The starting design is an antibody Fv that sits across a short helical stretch and the neighbouring strands and loops of an Anopheles MD-2-related lipid-recognition domain-containing protein.

Target sequence: MLPNYSVSSYSAENTFNCTLRSSEEIEGPLKYTATIQRCEMDLSKCEFFNTIETDALCELFSDPTFTARFLNSVSPPLTCPTKPGDYVFLNNKWDLSAVVRLPGSAYRWNIVTTVDQIATGRTVFCSEMMARIVVLRKKSNRIKH

Starting design: VH: QVQLQESGPGLVAPSQSLSITCTVSGFSLTNHLVNWVRQPPGKGLEWLGMIGLLGSAYYNSALKSRLSISKDNSKSQVFLKMNSLHTDDTARYYCARSRYQAIGYWGQGTTLTVSS VL: DIVLTQSPASLSASVGETVTITCRASGNVGKYFAWYQQKQGKSPQLLVYYASNLADGVPSRFSGSGSGTQYSLKINSLQPEDFGSYYCQHYKNNSHTFGGGTKLEIK

Computed backbone of the complex, before any changes:
């Protein structure tokens, strides 16, 4: 992870809703990789910005600080091994400023996330997310993202 | 290339405190966990604890009251502190990075002797 | 706290033999289980993780097995470089415990 910087007085709460379905048991250990690209607002050009990776994803599933910050709504809980079933995220909070500093509102950010099963090399999860970071001023703004 | 190197005082008197520094290179402390393990002369391995990615520390329950593990991500350093030393604490002390949830990369270790 | 009972404490064998080292956990640790080799004067090295997966570079003559409370490390066709000490370990719930070790000596 990058050094921790926070703009707590201007941070907007980022939430998402998602259902992840697995038809099979996914055994650890698991590697998490997030590849971040900086894109022009019209998406005409995207360039590599950073990669965040760890082979400690299964340890994070058991870390109370991590689960409170990033897996705060998922039901049932994510574990290693991950049992088959539907994992529902409902208004799950995710503060990107806690893990990476993404400069300004001038760009869109493309984030490709993979989870790989280390023993087999098999990718068991892949997603692509496009995000834009805005700063909300509490007294004069009501914009949420 | 992953490297870990322990640095400690070598010799300490009973009842005093130990401080050992682990300096790492080839990886970031924000991405990987680091463990502390000791081995008394001629004896087996004993896990002391580890420091997590977000700064949570985990300890061997039998030693928890005497241990403190912390890190400085910007300096690539992990710290082990142990209070109220006994002669039984004489051992080689390793720092070691997790791999596959197990302990995959080991330093050379540093010897601590607790003696009057 | 989960205790690991590793056996035997020492073992003598000849090059070419097959040996098995066992470890029993006092509670269910599932597949959160590893094996280590330590040659005299050296740091430990990971052999097996997640009960049965070989770490990178470990020869296929090593194999780990077990789940729940019973675990084994098997070494087929011993080579001269295999003599040394072996340790089992569980790492369930971000807590680690080592077994007492097995010293494998040349007969």
């Amino acid at each position: 992870m990058l050094p921790n910087y926070s703009v707590s007085s201007y941070s907007a709460e980022n939430t998402f809703n998602c259902t992840l379905r697995s038809s099979e048991e996914i055994e650890g250990p698991l590697k998490y990789t997030a590849t971040i690209q900086r894109c022009e607002m019209d998406l005409s050009k995207c360039e590599f910005f950073n990669t965040i990776e760890t082979d400690a994803l299964c340890e994070l599933f058991s870390d109370p600080t991590f689960t409170a910050r990033f897996l705060n709504s998922v039901s049932p809980p994510l574990t290693c091994p991950t049992k088959p079933g539907d994992y529902v995220f409902l208004n799950n909070k995710w503060d990107l400023s806690a893990v990476v500093r993404l400069p300004g509102s001038a760009y869109r950010w493309n984030i490709v996330t993979t989870v790989d099963q280390i023993a087999t090399g098999r990718t068991v999860f892949c997603s692509e997310m496009m995000a834009r970071i805005v700063v909300l001023r509490k007294k004069s703004n009501r914009i949420k993202h | 290339q992953v490297q870990l190197q322990e640095s400690g005082p070598g010799l300490v008197a009973p009842s005093q405190s130990l401080s050992i520094t682990c300096t790492v290179s080839g990886f970031s402390l924000t991405n990987h966990l680091v463990n502390w393990v000791r081995q008394p002369p001629g004896k087996g391995l004993e896990w002391l604890g580890m420091i997590g990615l977000l700064g949570s520390a985990y300890y061997n329950s039998a030693l928890k009251s005497r241990l403190s593990i912390s890190k400085d991500n910007s300096k690539s350093q992990v710290f082990l502190k142990m209070n109220s030393l006994h002669t039984d604490d004489t051992a080689r002390y390793y720092c070691a990075r997790s791999r596959y949830q197990a302990i995959g990369y080991w330093g050379q270790g540093t010897t601590l002797t607790v003696s009057s | 706290d989960i205790v690991l009972t590793q056996s035997p404490a020492s073992l003598s064998a000849s090059v070419g033999e097959t040996v098995t080292i066992t470890c029993r956990a006092s509670g269910n640790v599932g597949k959160y289980f590893a094996w280590y080799q330590q040659k005299q004067g050296k740091s430990p090295q990971l052999l097996v993780y997640y009960a049965s997966n070989l770490a990178d570079g470990v020869p296929s003559r090593f194999s780990g097995s077990g789940s729940g409370t019973q675990y084994s490390l098997k070494i087929n066709s011993l080579q001269p470089e295999d003599f040394g000490s072996y340790y089992c370990q569980h790492y369930k719930n971000n807590s680690h415990t080592f077994g007492g070790g097995t010293k494998l000596e040349i007969k």

Binder residues carry H: for the heavy chain or L: for the light, numbered sequentially along each chain; residues without a prefix belong to the target. Every structure, gain, loss and neutral result here is a computational estimate, not a measurement.

In CDR-H2, H:Leu53 and H:Leu54 cover Thr54, Leu60, Thr65 and Phe66. Both chains gather around Pro29, through H:Tyr100, H:Gln101, L:Tyr49 and L:Tyr50. The site is also acidic: H:Asn31 meets Glu53, L:Lys31 pairs with Glu27, and H:Leu33 and L:Asn94 lie against Glu59.

## Glutamine in CDR-H3

What does H:Arg99Gln do to the starting design?

Result: The mutation is predicted to improve binding. Both side chains only graze Asp55, so the contacts do not explain the gain. This mutant becomes the parent sequence, the design on which further mutations are made and judged.

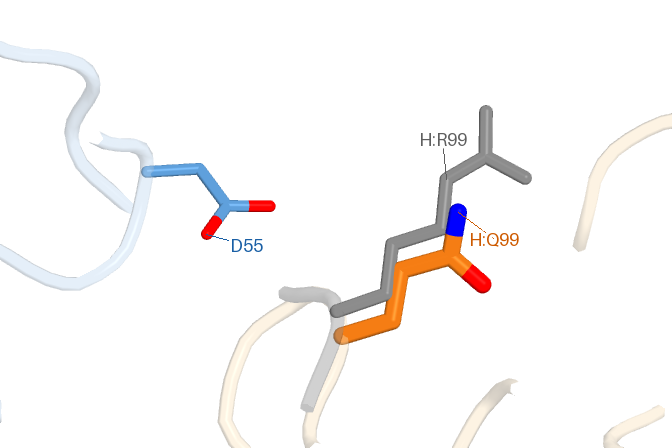
H:Arg99Gln near Asp55, with the old side chain gray, the new one orange and the target blue. In every panel, a dashed line is a polar contact in that particular model; the text counts only contacts that most of the models share.

## Arginine in CDR-H1

How does H:His32Arg fare?

Result: The modelled interaction gets stronger. Histidine hardly reached Asp55, whereas the longer, positive arginine forms salt bridges with both Glu53 and Asp55. Charge pairing is a likely reason for the gain in this background, though other contacts also change, including a new hydrogen bond from H:Tyr58 to Glu59. The mutation is kept.

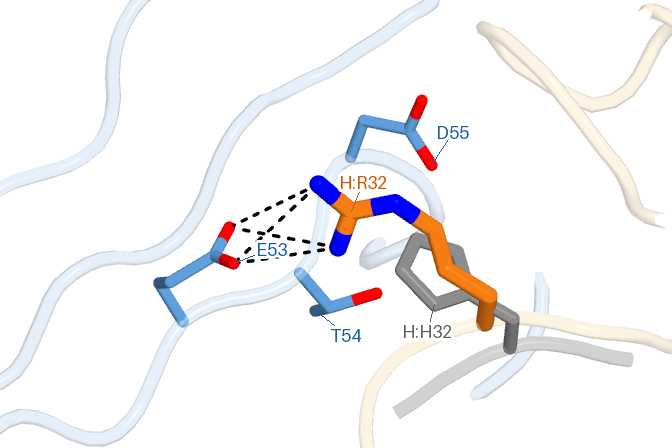
H:His32Arg beside Glu53, Thr54 and Asp55.

## Arginine in CDR-L2

What happens with L:Tyr50Arg?

Result: It is predicted to impair binding. The tyrosine lies along Glu27, Gly28 and Pro29, hydrogen bonding to Glu27 and the Gly28 backbone. Arginine keeps the backbone bond and makes a salt bridge with Glu27, but loses Pro29. The charge pair apparently cannot replace that nonpolar contact, and the parent sequence stays.

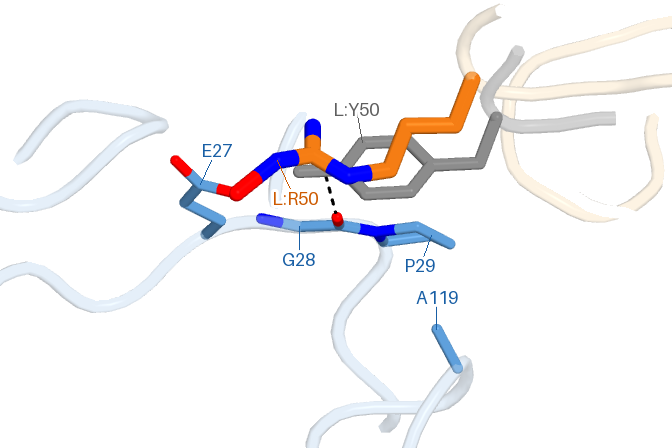
L:Tyr50Arg with Glu27, Gly28, Pro29 and Ala119.

## Asparagine in CDR-H2

What comes of adding a side chain with H:Gly52Asn?

Result: Predicted binding is about the same. Glycine only brushed Glu59, while asparagine touches Leu60 and hydrogen bonds to Asp63. Elsewhere, H:Arg32 loses its salt bridge to Asp55, so gains and losses may cancel. The mutation is not kept.

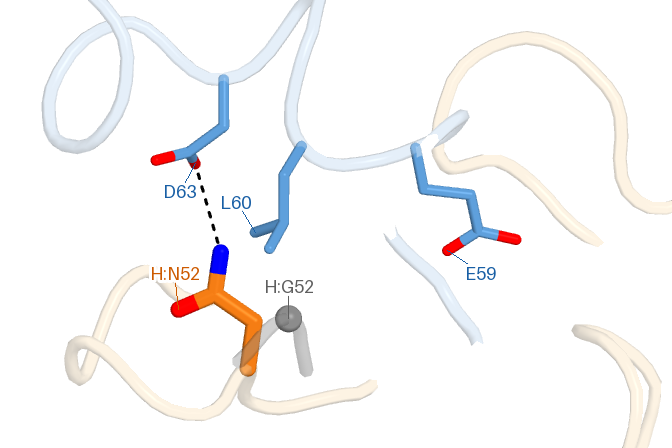
H:Gly52Asn among Glu59, Leu60 and Asp63.

## Leucine in CDR-L2

How does L:Tyr50Leu compare with the parent sequence?

Result: The swap is predicted to be tolerated, with no real change. Leucine gives up the tyrosine's hydrogen bonds but rests against Pro29 and Ala119. Together with the arginine mutant, this suggests that covering Pro29 matters more here than polar bonds do. The parent sequence retains tyrosine.

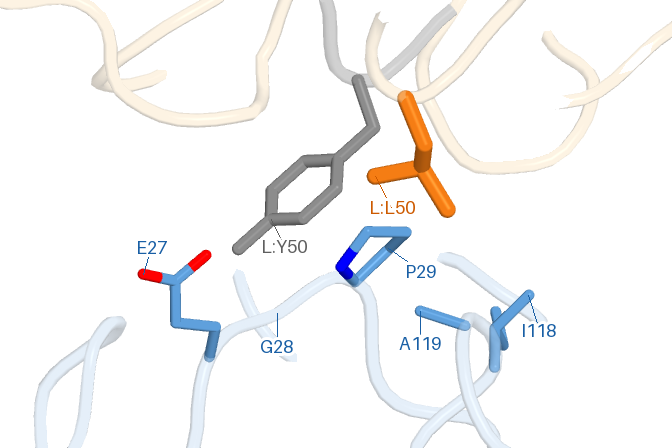
L:Tyr50Leu near Glu27, Gly28, Pro29, Ile118 and Ala119.

## Tyrosine in CDR-L3

What is the effect of L:Asn94Tyr?

Result: It is predicted to be severely damaging. The asparagine sits against Glu59, but the mutant cannot be placed reliably on the target, so its contacts are unknown. A bulky ring may simply not fit beside the helix. The asparagine stays.

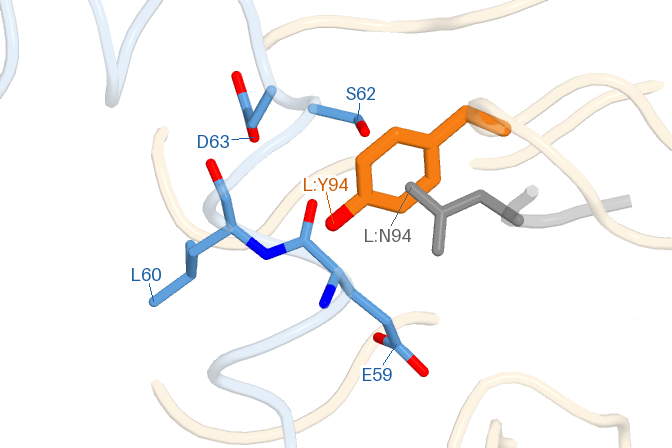
L:Asn94Tyr with Glu59, Leu60, Ser62 and Asp63.

## Two light-chain tyrosines

Where does L:Tyr32Leu/L:Tyr49Asn lead?

Result: The modelled interaction gets much weaker. In the parent sequence, L:Tyr32 lies against Cys80 and Pro81 and hydrogen bonds to the Cys80 backbone, while L:Tyr49 only skims Ile118. The mutant has no dependable bound structure and is dropped. Losing L:Tyr32 looks the likelier cause, but the two mutations are not tested separately.

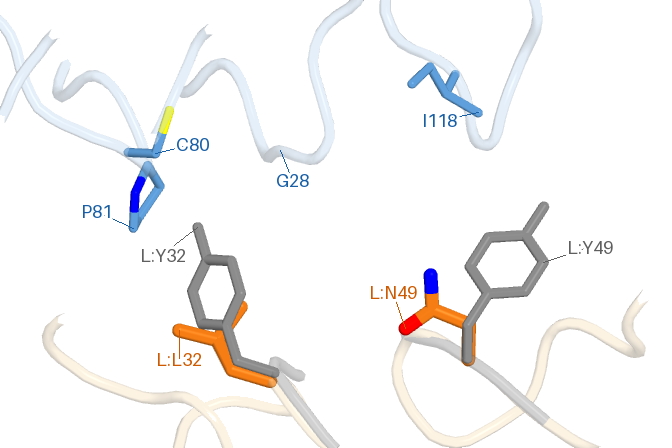
L:Tyr32Leu/L:Tyr49Asn laid onto the parent sequence's pose, near Gly28, Cys80, Pro81 and Ile118.

## Phenylalanine and lysine

What does H:Tyr58Phe/L:Tyr91Lys do?

Result: The pair is predicted to boost binding. Without its hydroxyl, H:Phe58 loses the hydrogen bond to Glu59 and leans on Asp63 instead. L:Tyr91 had no lasting contact, but L:Lys91 reaches Glu59 and forms a salt bridge.

Glu59 thus trades a neutral partner for a charged one, which plausibly helps, although neither mutation can be credited alone. The gain comes even though H:Arg32 loses its bridge to Asp55. Both mutations join the parent sequence.

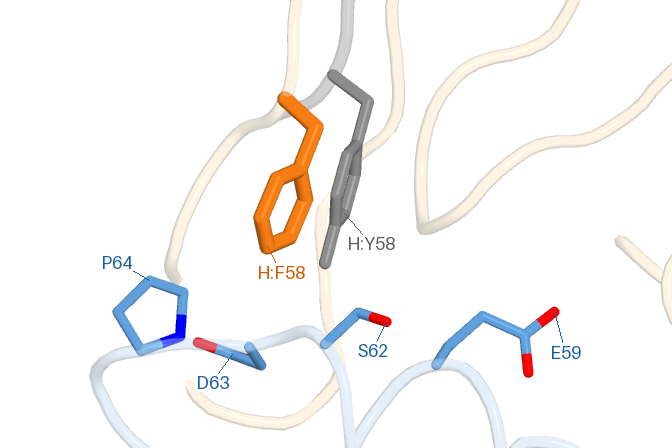
H:Tyr58Phe beside Glu59, Ser62, Asp63 and Pro64.

## Serine in CDR-H2

Does H:Gly52Ser change anything?

Result: It is predicted to be neutral. Serine adds a hydrogen bond to Asp63 where glycine had no persistent contact. As with asparagine here, the extra bond brings no net benefit, so glycine remains.

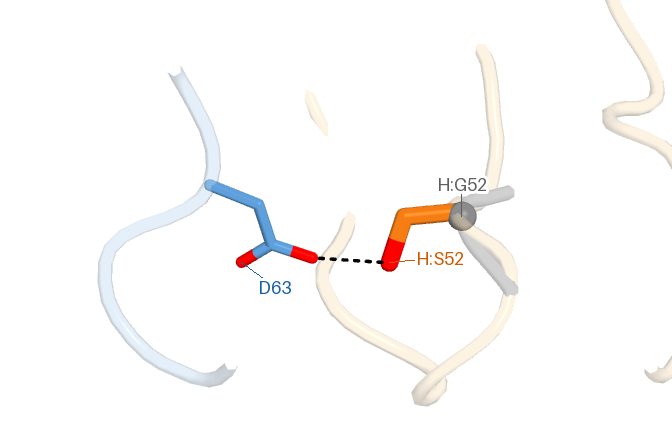
H:Gly52Ser next to Asp63.

## Methionine and lysine

How does the design respond to H:Leu53Met/H:Phe58Lys?

Result: The combination is predicted to diminish binding. H:Leu53 nestled against Thr54, Ala56 and Leu60; methionine instead meets Glu59 and Leu60, with a backbone hydrogen bond to Asp63. H:Lys58 loses the ring's contact with Asp63 and scarcely reaches Pro64.

The binder also shifts, breaking the backbone bond from H:Asn31 to Thr54 and parting H:Leu54 from Phe66. That rearrangement may explain the loss, and either mutation could cause it. Neither is kept.

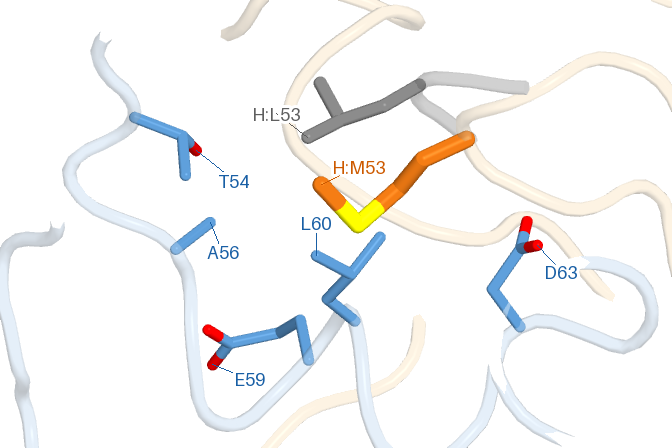
H:Leu53Met with Thr54, Ala56, Glu59, Leu60 and Asp63.

## Both CDR3 loops

What follows from H:Tyr100Ser/L:His96Tyr?

Result: This mutant is predicted to impair binding sharply. H:Ser100 preserves the Pro29 contact and the backbone hydrogen bond to Asp55, but no longer reaches Ile118. L:Tyr96 just brushes Glu59, where histidine had no stable contact. Lost hydrophobic coverage, a poorly accommodated new ring, or both could be responsible. The parent sequence is unchanged.

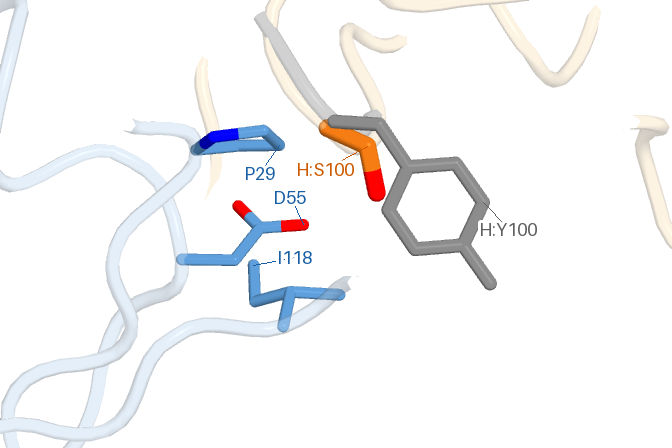
H:Tyr100Ser near Pro29, Asp55 and Ile118.

## Glycine and isoleucine

What about H:Leu53Gly/L:Tyr32Ile?

Result: The modelled interaction becomes far weaker. No trustworthy binding arrangement emerges, so only the old contacts offer clues. Glycine removes the side chain that covered Thr54, Ala56 and Leu60, and isoleucine replaces the flat ring against Cys80 and Pro81. Both positions have appeared in earlier unfavorable pairs, which hints at their importance without isolating either. The mutant is set aside.

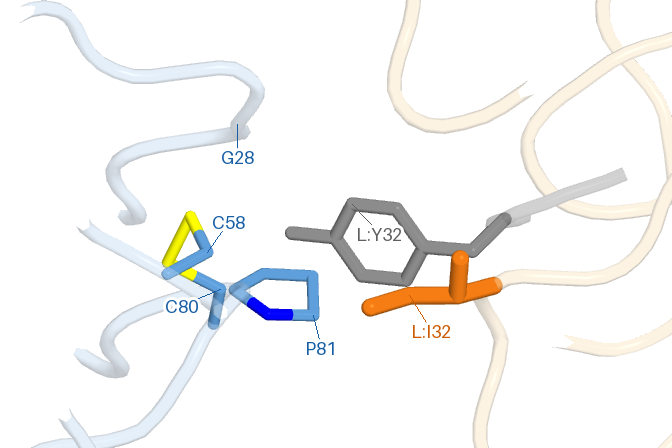
L:Tyr32Ile with Gly28, Cys58, Cys80 and Pro81.

## Glutamate in CDR-H2

How does H:Phe58Glu perform?

Result: It is predicted to be highly damaging and is not kept. Phenylalanine rested on Asp63, whereas glutamate makes only glancing contact with Pro64. The binder moves, and H:Asn31 and H:Leu53 both lose their hold on Thr54. Loss of the ring, perhaps compounded by repulsion from Glu59 and Asp63, is a reasonable explanation.

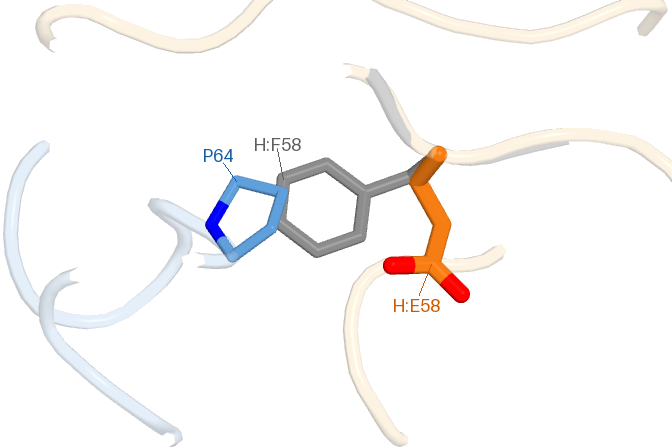
H:Phe58Glu near Pro64, with the old binder laid onto the new pose.

## Histidine and leucine

What is the outcome of H:Arg32His/H:Tyr100Leu?

Result: The pair is predicted to be tolerated, leaving binding about level. Leucine reproduces the tyrosine's contacts with Pro29, Ile118 and Asp55, suggesting that an aromatic ring is not essential there. Histidine gives up the arginine's salt bridge and hydrogen bond with Glu53. Either arginine matters less now that its Asp55 bridge is gone, or leucine offsets the loss. The parent sequence stands.

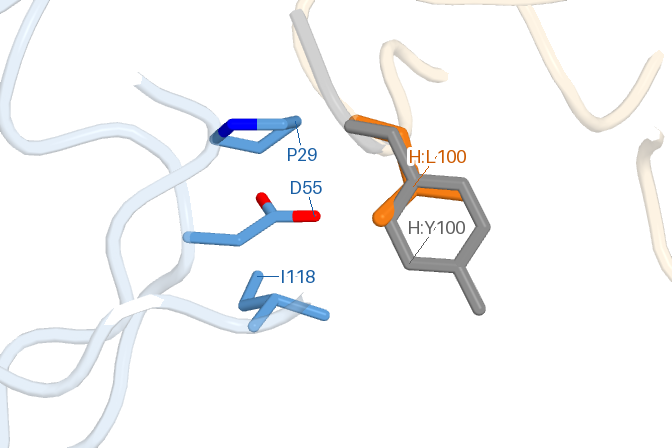
H:Tyr100Leu beside Pro29, Asp55 and Ile118.

## The final design and what the target wants

The best design carries H:His32Arg/H:Tyr58Phe/H:Arg99Gln/L:Tyr91Lys. It is predicted to bind far better than the starting design, with moderate confidence in the modelled interface.

Final sequence: VH: QVQLQESGPGLVAPSQSLSITCTVSGFSLTNRLVNWVRQPPGKGLEWLGMIGLLGSAFYNSALKSRLSISKDNSKSQVFLKMNSLHTDDTARYYCARSQYQAIGYWGQGTTLTVSS VL: DIVLTQSPASLSASVGETVTITCRASGNVGKYFAWYQQKQGKSPQLLVYYASNLADGVPSRFSGSGSGTQYSLKINSLQPEDFGSYYCQHKKNNSHTFGGGTKLEIK

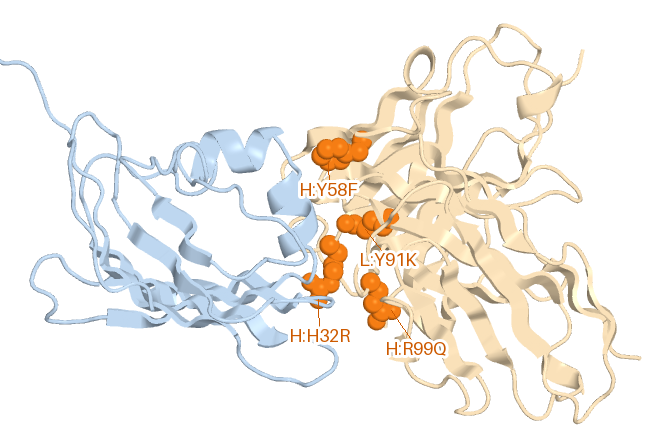
The final complex, with the target pale blue, the binder pale orange and the side chains that differ from the start as orange spheres.

The predictions favor positive side chains that reach the target's acidic residues: H:Arg32 at Glu53, though its value may depend on the background, and L:Lys91 at Glu59, introduced together with H:Phe58. Positive charge is not a general recipe, since glutamine is preferred to arginine at H:99, as is tyrosine at L:50.

They also favor nonpolar coverage. Tyrosine or leucine suits L:50 over Pro29, and apparently H:100 over Pro29 and Ile118. An aromatic ring suits H:58 beside the helix. H:Leu53 and L:Tyr32 look worth preserving, although that evidence comes only from paired mutations.

The predictions argue against glutamate at H:58, a bulky ring in place of L:Asn94, and changes that pull the heavy chain away from Thr54. Extra hydrogen bonds from H:52 offer no computed advantage. Overall, they favor adding charge pairs while leaving the nonpolar contacts intact.